# Side-chain substitutions in a minibinder designed against dual specificity protein phosphatase 23

Target, dual specificity protein phosphatase 23 from Unionidae (possibly a single domain): MASSSSKMPKNFSWVIDERLCGMGFPGQCENIMYLLENNVKCLISLSPEREPPVQDFKDLDFIPVKVLDFTPPSQEQIDHCLEVISKANIEGKAVGVHCAHGQGRTGTVLACYLVKFLNYSAKDAIQKIRLLRPGSIETSEQEQAIRDFDKRIHSPTD

Starting design, a 75-residue minibinder: QKKLKAPKPRSPSKAIEYFLLLMLQYIAKNGIKLSVDEVLEEFQKFMEKNGIPISDEKDIEKVRQLIKKLMKKRQ

Predicted complex (target, then binder):
């Protein structure tokens, strides 16, 4: 392992430089090495079907948030992911979000981040994530979850 | 088509405050000492890289005053 090179996960890219990235399933130890080398010290895993090889990397905070493929995360799961990202960023750690391909479930969480922290509308957040990460946000239900999130957090209540 | 417009935030003020607080926390955590104007310059670079450039002089001055306010609160 000491002689192994790190390797960028499939479909890896930064959404917020040095703070937040998306990727497909990081199935190789070399993928985890790449994340740590780039200060991605927190990894949100949205896919229940497989766990990435994180067991030997104690410096990586691994956060499973199980979301079935082609479905949106629940509103509660979205809130949880965004809280994890904010707390890690306050500590100076970048956060990665992954699912199987880094498109549907990952794109949904990333768009909600833009809505909450950068004050995008849901429409513009979806468009921005798709420009940054082609193929993102695969289903109308995922789009609707983003619209519901935008409406909920900008609702005039408590 | 009319797809030449880059998507933008409704209002950049929330994003500006959020990312400025993150930068100041990072600076404090690592013992980095920067003047108000040095913080402003680094912050402008970061925001431009992330698609929210702060180039209008009125907005630059608002951010400078926010930096001053937040740096005083951290003492």
């Amino acid at each position: 392992m000491a002689s192994s090179s790190s390797k960028m996960p499939k479909n890896f890219s930064w959404v917020i430089d040095e703070r937040l990235c998306g990727m497909g399933f990081p199935g190789q130890c070399e993928n985890i090495m790449y994340l740590l080398e780039n200060n991605v010290k927190c990894l949100i895993s949205l896919s229940p079907e497989r766990e990435p090889p994180v067991q030997d990397f104690k410096d990586l905070d691994f956060i499973p948030v199980k979301v079935l493929d082609f479905t949106p995360p629940s509103q509660e799961q979205i809130d949880h992911c965004l809280e994890v990202i904010s707390k890690a960023n306050i500590e100076g750690k970048a956060v990665g979000v992954h699912c199987a391909h880094g498109q549907g479930r990952t794109g949904t969480v990333l768009a909600c981040y833009l809505v909450k922290f950068l004050n995008y509308s849901a429409k513009d957040a979806i468009q921005k994530i798709r420009l940054l990460r082609p193929g993102s946000i695969e289903t109308s239900e995922q789009e609707q979850a983003i619209r519901d999130f935008d409406k909920r957090i900008h609702s005039p209540t408590d | 088509q009319k797809k030449l417009k880059a998507p933008k935030p409704r209002s950049p003020s929330k994003a500006i405050e959020y990312f400025l607080l993150l930068m100041l926390q990072y600076i404090a955590k690592n013992g980095i000492k920067l003047s108000v104007d040095e913080v402003l310059e680094e912050f402008q670079k970061f925001m431009e890289k992330n698609g929210i450039p702060i180039s209008d002089e009125k907005d630059i001055e608002k951010v400078r005053q926010l930096i001053k306010k937040l740096m005083k609160k951290r003492q």

The site is largely helical, bordered by a strand and loops. In the starting design, the binder's second helix lies across target Ile16, Ile90, Phe117 and Leu118. The preceding loop follows target Asn119 to Ser121 and reaches the helix bearing Asp124 and Lys128, while the third helix meets target Ile16, Asp17 and Arg19.

All structures here are modeled, and every statement about binding is a prediction drawn from them, not a measurement. Each mutant is made from the best design so far and compared with it.

## The helical face

The mutant p.Leu22Lys/p.Phe46Ala is far less likely to bind, by the model. In the starting design, binder Leu22 rests against target Asn89 and Ile90, and binder Phe46 against target Arg19. The mutant cannot be placed reliably on the target. A charge beside Ile90 and the loss of an aromatic ring could each be costly, but their effects are not separated.

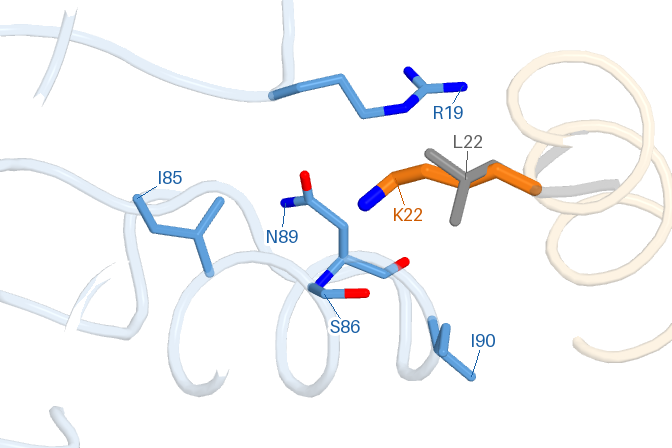
The p.Leu22Lys substitution, overlaid on the earlier pose near target Asn89 and Ile90, with the old side chain gray, the new one orange and target residues blue. Here and below, any dashes link polar atoms that lie close in one sampled model; some don't hold up in repeat predictions, and the text doesn't count them.

With p.Phe19Trp/p.Asn50His, predicted binding is much weaker, and no dependable pose emerges. Binder Phe19 ordinarily sits against target Ile16 and Leu118, while binder Asn50 touches Ile16 and hydrogen-bonds to the Asp17 backbone. Both replacements are bulkier, so either may crowd the surface around Ile16.

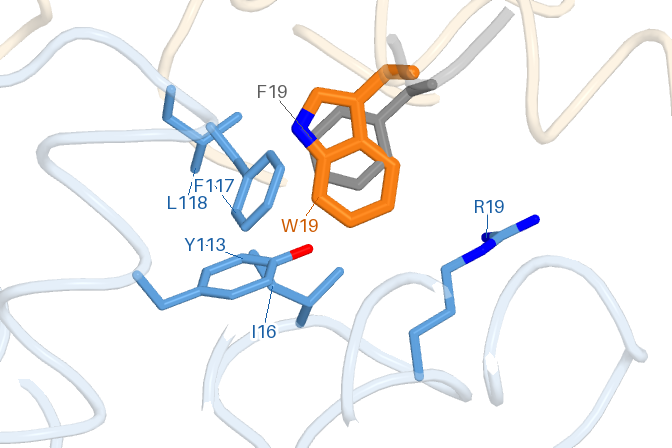
The p.Phe19Trp substitution beside target Ile16, Phe117 and Leu118.

The mutant p.Tyr18Trp/p.Gln25Phe outperforms the starting design in silico by a wide margin. Binder Tyr18 touches only target Phe117, whereas tryptophan also reaches Ser86 and Ile90 and hydrogen-bonds to Tyr113. The indole seems to suit this patch by combining a broad nonpolar face with an NH donor. Binder Phe25 keeps the glutamine's contact with target Ile90 but offers a more hydrophobic surface, so it may share the credit. Binder Arg10 gains side-chain contact with target Asn119 and loses its hydrogen bond to His154. Both substitutions are carried forward.

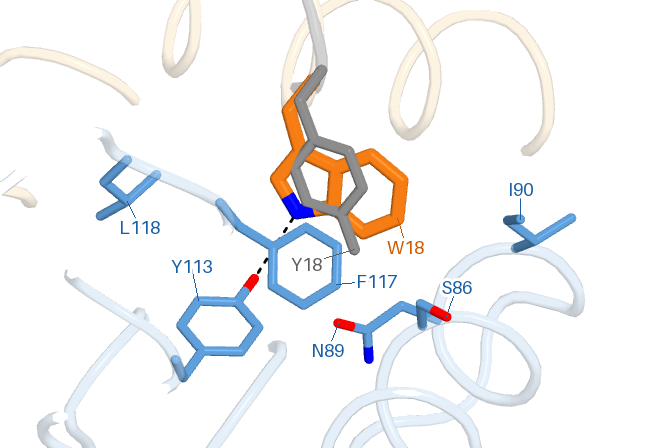
The p.Tyr18Trp substitution among target Ser86, Ile90, Tyr113 and Phe117.

## The loop before the second helix

Predicted binding is stronger with p.Pro7Ile. Binder Pro7 lies against target Asp124, Gln127, Lys128 and Leu131, and isoleucine trades the Leu131 contact for one with Tyr120. Binder Leu4 also settles against target Lys128 and Leu132. The branched side chain probably fits well between the aromatic ring and the aliphatic parts of the polar residues, and removing proline may let the first helix adjust. Ile7 joins Trp18 and Phe25 in the best design so far.

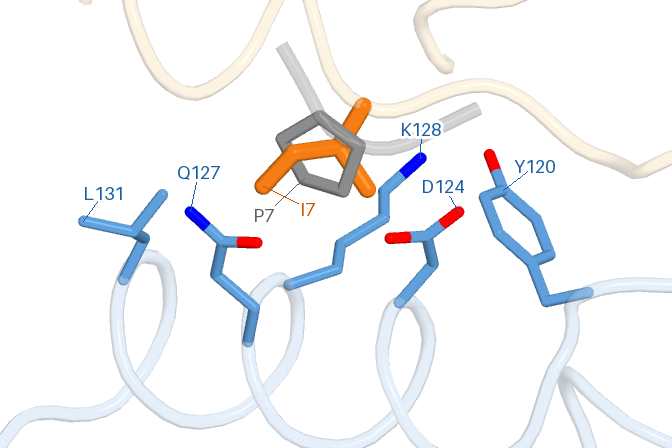
The p.Pro7Ile substitution beside target Tyr120, Asp124, Gln127 and Lys128.

The substitution p.Arg10Trp makes the design much less likely to bind, by the model. Binder Arg10 forms a salt bridge with target Asp150, hydrogen-bonds to the backbones of Asn119 and Tyr120, and lies along Asn119 and Ser121. The tryptophan mutant has no trustworthy placement. A rigid, neutral ring cannot replace the salt bridge and may also disturb the backbone pairing with Asn119.

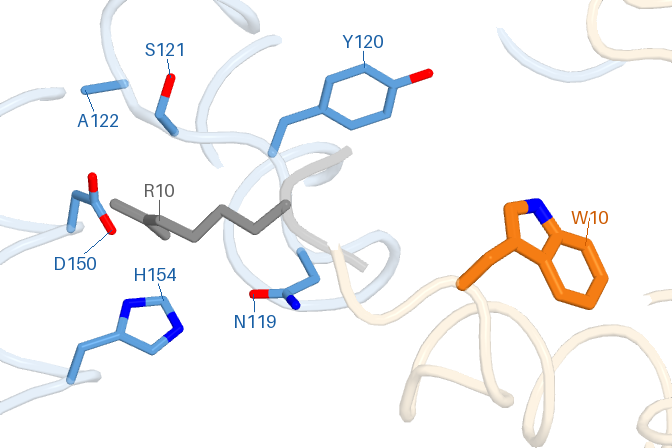
The p.Arg10Trp substitution, overlaid on the earlier pose near target Asn119, Tyr120, Ser121 and Asp150.

## The second helix and its flanks

In silico, p.Trp18Asn/p.Met23Arg underperforms badly. Binder Asn18 hydrogen-bonds to the backbone of target Phe117 but gives up the indole's nonpolar contacts and its bond to Tyr113. Binder Met23 only grazes target Arg19, and arginine brings a like charge close to it. Binder Arg10 and Lys14 also lose hydrogen bonds to the Tyr120 and Lys116 backbones, although Arg10 regains His154. Lost burial and charge repulsion are both plausible causes.

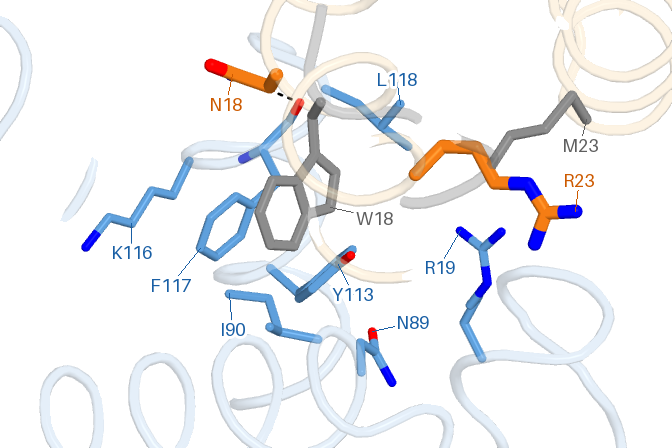
The p.Trp18Asn/p.Met23Arg substitutions with target Arg19, Ile90, Tyr113 and Phe117.

For p.Met23Arg/p.Leu34Lys, predicted binding is far weaker, and the model settles on no convincing complex. Arginine again replaces a methionine near target Arg19. Binder Leu34 lies in a loop with no persistent target contact, so any harm from lysine may act through the binder's own fold. Neither substitution can be blamed alone.

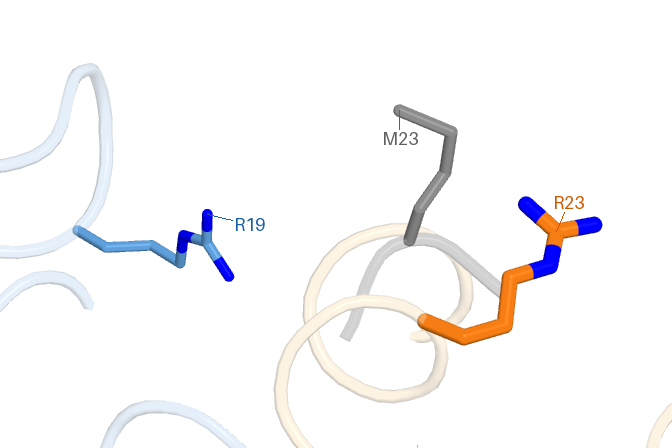
The p.Met23Arg substitution near target Arg19.

The mutant p.Tyr26Thr/p.Phe46Tyr is about as likely to bind as the best design so far, by the model. Binder Tyr26 has no lasting target contact, and threonine merely brushes target Arg19 and Gly92. Binder Phe46, by now only skimming target Ile16 and Asp17, becomes a tyrosine that leans on Asp17 and hydrogen-bonds to its backbone. Meanwhile, binder Arg10 loses its bond to the target Tyr120 backbone. Neither substitution is kept.

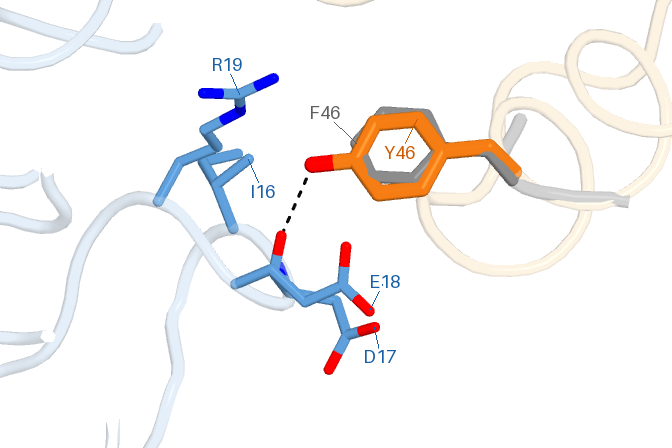
The p.Phe46Tyr substitution beside target Ile16, Asp17 and Arg19.

With p.Lys14Ile, the design underperforms markedly in silico. Binder Lys14, in the second helix, hydrogen-bonds to the backbone of target Lys116 and lies against Asn119. The isoleucine mutant yields no reliable pose. Its shorter, nonpolar side chain cannot donate a hydrogen bond, which suggests that the lysine's reach and amino group help to seat the helix.

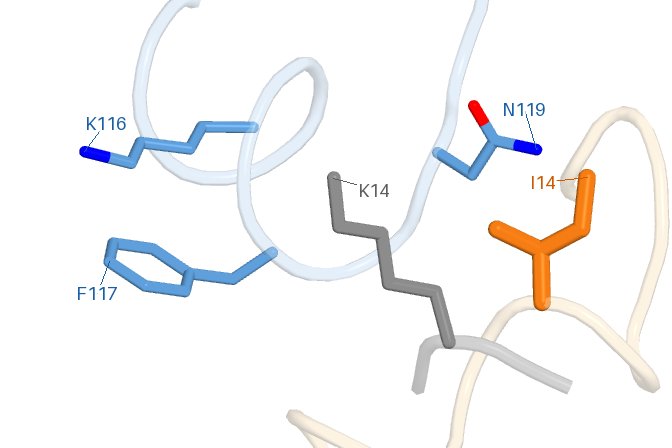
The p.Lys14Ile substitution near target Lys116, Phe117 and Asn119.

On its own, p.Trp18Asn greatly weakens predicted binding. The asparagine again bonds to the backbone of target Phe117, in place of the tryptophan's contacts with Ser86, Ile90, Tyr113 and the Phe117 side chain. Binder Arg10 loosens its hold on target Asn119 and Tyr120, and new contacts from binder Lys3, Tyr26 and Phe46 do not compensate. This substitution is therefore enough for a large loss even without Arg23, probably because a small amide leaves the hydrophobic patch uncovered.

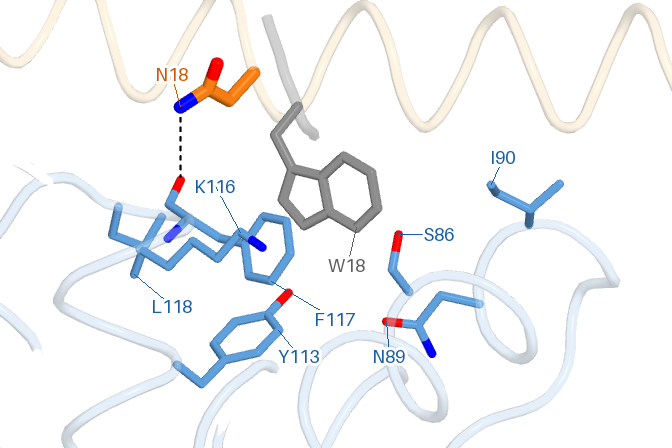
The p.Trp18Asn substitution among target Ser86, Ile90, Tyr113 and Phe117.

The mutant p.Trp18Asn/p.Ser55Glu is much less likely to bind, by the model. Here binder Asn18 both touches target Phe117 and bonds to its backbone, but still misses Ser86, Ile90 and Tyr113. Binder Lys29 loses its hydrogen bond to the target Glu91 backbone. Loop position 55 of the binder makes no regular target contact as serine or glutamate, and the result resembles that of Asn18 alone.

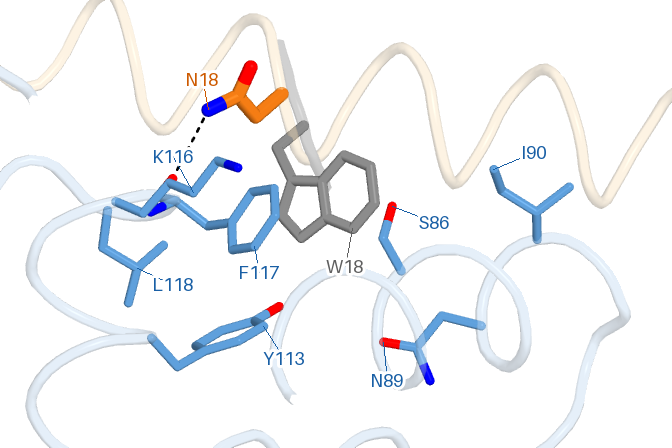
The p.Trp18Asn substitution with target Ile90, Tyr113, Phe117 and Leu118.

## The edge around Asp17 and Arg19

Predicted binding is essentially unchanged by p.Phe46Tyr alone. In place of phenylalanine's glancing contacts, the binder's tyrosine again rests on target Asp17 and hydrogen-bonds to its backbone. The new bond may only repay the cost of taking these polar groups away from water. Phe46 stays.

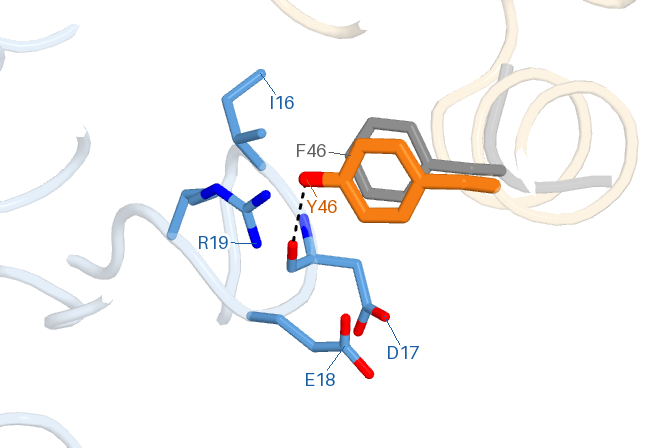
The p.Phe46Tyr substitution next to target Ile16, Asp17 and Glu18.

The single mutant p.Tyr26Thr performs on a par with the best design so far in silico. Binder Thr26 hydrogen-bonds to target Arg19, whereas tyrosine has no consistent partner. A bond to a flexible, probably exposed arginine may be worth little, and the substitution is not adopted.

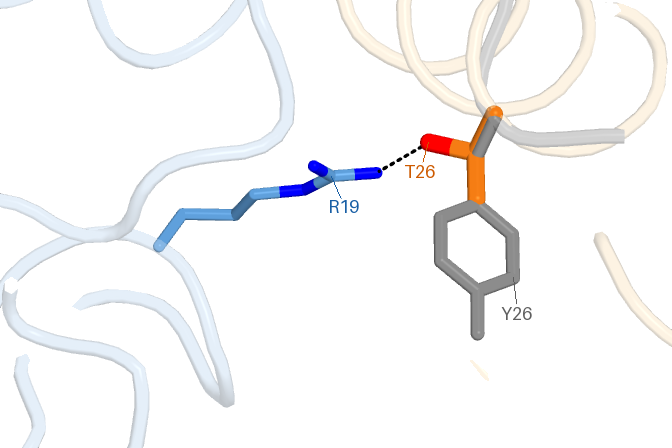
The p.Tyr26Thr substitution near target Arg19.

With p.Lys14Ile/p.Met23Arg, predicted binding is weaker. Binder Ile14 keeps contact with target Asn119 but lacks the lysine's bond to the Lys116 backbone. Binder Arg23 forms a salt bridge with target Glu18 while remaining close to the like-charged Arg19, and binder Leu4 slips off target Lys128. The loss is smaller than with Ile14 alone. The salt bridge might offset some of it, so arginine at position 23 cannot be assumed harmful in every context.

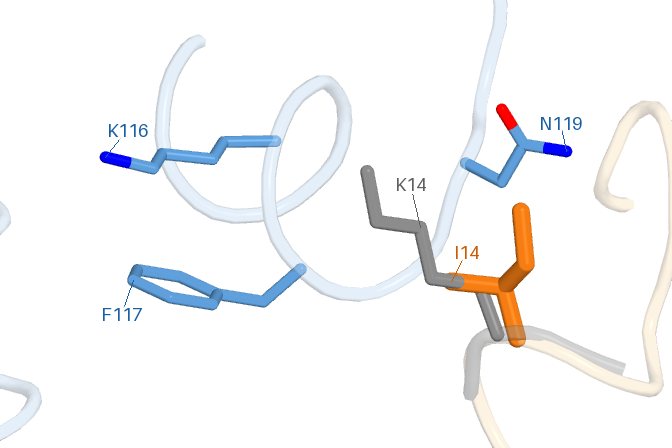
The p.Lys14Ile substitution beside target Lys116, Phe117 and Asn119.

## The binder's N-terminal segment

The mutant p.Ile7Gly/p.Phe25Tyr strongly underperforms in silico. Binder Gly7 scarcely reaches target Tyr120, Asp124, Gln127 and Lys128, against which isoleucine fits closely, and binder Leu4 loses target Lys128 and Leu132. Binder Tyr25 preserves the contact with target Ile90. The contacts point to an emptied, more flexible position 7, although a cost from the added hydroxyl at position 25 is not excluded.

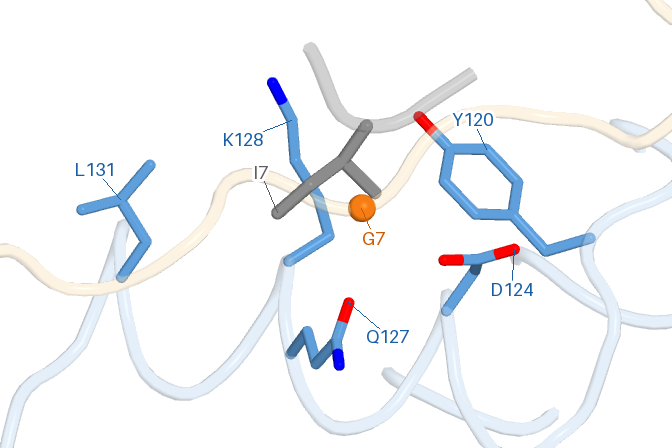
The p.Ile7Gly substitution near target Tyr120, Asp124, Gln127 and Lys128.

By the model, p.Pro9Ile leaves the design far less likely to bind. Binder Pro9 sits against target Tyr120, and the mutant adopts no credible pose. Isoleucine is also nonpolar, so the explanation may lie in shape: proline restricts the backbone and could hold neighboring binder Arg10 in position to pair with target Asn119.

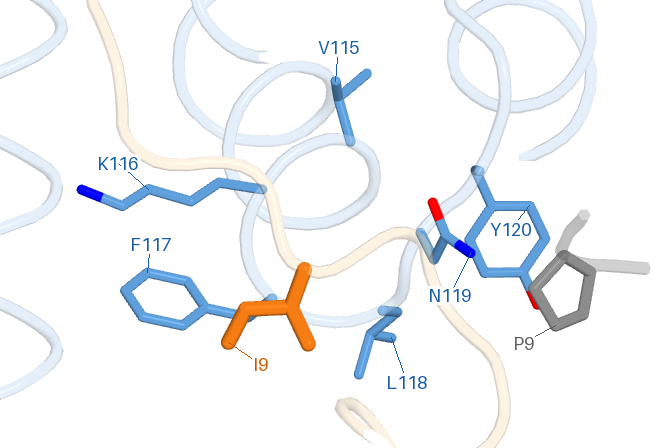
The p.Pro9Ile substitution, overlaid on the earlier pose near target Leu118, Asn119 and Tyr120.

The substitution p.Lys3Ala makes no appreciable difference to predicted binding. Both lysine and alanine at this position in the binder's first helix only brush target Leu131, so the side chain seems to contribute little. Lys3 is retained.

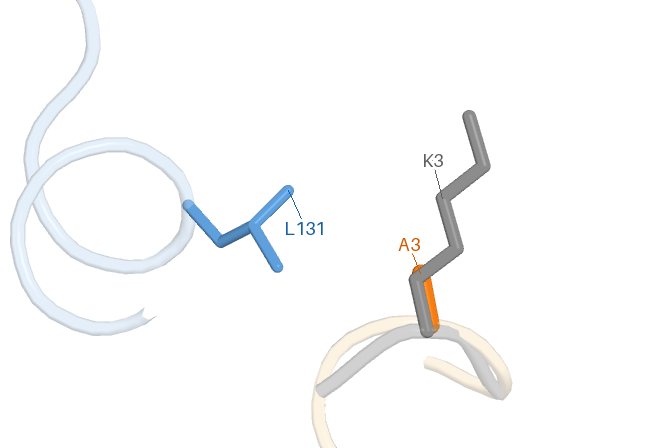
The p.Lys3Ala substitution near target Leu131.

## The resulting interface

The best design overall is p.Pro7Ile/p.Tyr18Trp/p.Gln25Phe. Its predicted binding is much stronger than that of the starting design, and its interface is modeled with confidence.

Final sequence: QKKLKAIKPRSPSKAIEWFLLLMLFYIAKNGIKLSVDEVLEEFQKFMEKNGIPISDEKDIEKVRQLIKKLMKKRQ

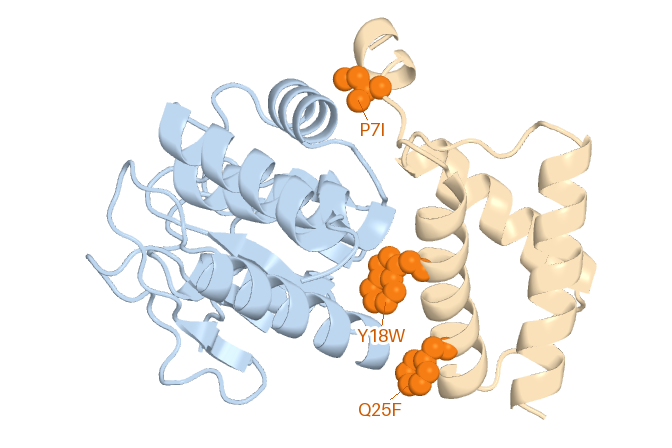
The whole final complex, with the target pale blue, the binder pale orange and the side chains that differ from the start as orange spheres.

The predictions favor a binder that covers the target's hydrophobic patch with one helical face. Binder position 18 calls for a large aromatic side chain, with tryptophan spanning target Ser86, Ile90 and Phe117 and bonding to Tyr113. Binder Phe19, Leu22 and Phe25 extend this cover over target Ile16, Leu118 and Ile90, though they are varied only in pairs with other positions. In the loop, the model prefers isoleucine at 7 against target Tyr120 and Lys128, proline at 9, and arginine at 10 for the salt bridge to target Asp150. Lysine at 14 supplies a hydrogen bond to the target Lys116 backbone.

The changes to avoid, on these predictions, are a small polar residue at 18, isoleucine at 9 or 14, tryptophan at 10 and probably glycine at 7. Arginine at 23, near target Arg19, warrants caution, although it is never tested alone. Binder positions 3, 26 and 46 tolerate the single substitutions tried, and extra hydrogen bonds to target Asp17 or Arg19 bring no predicted gain.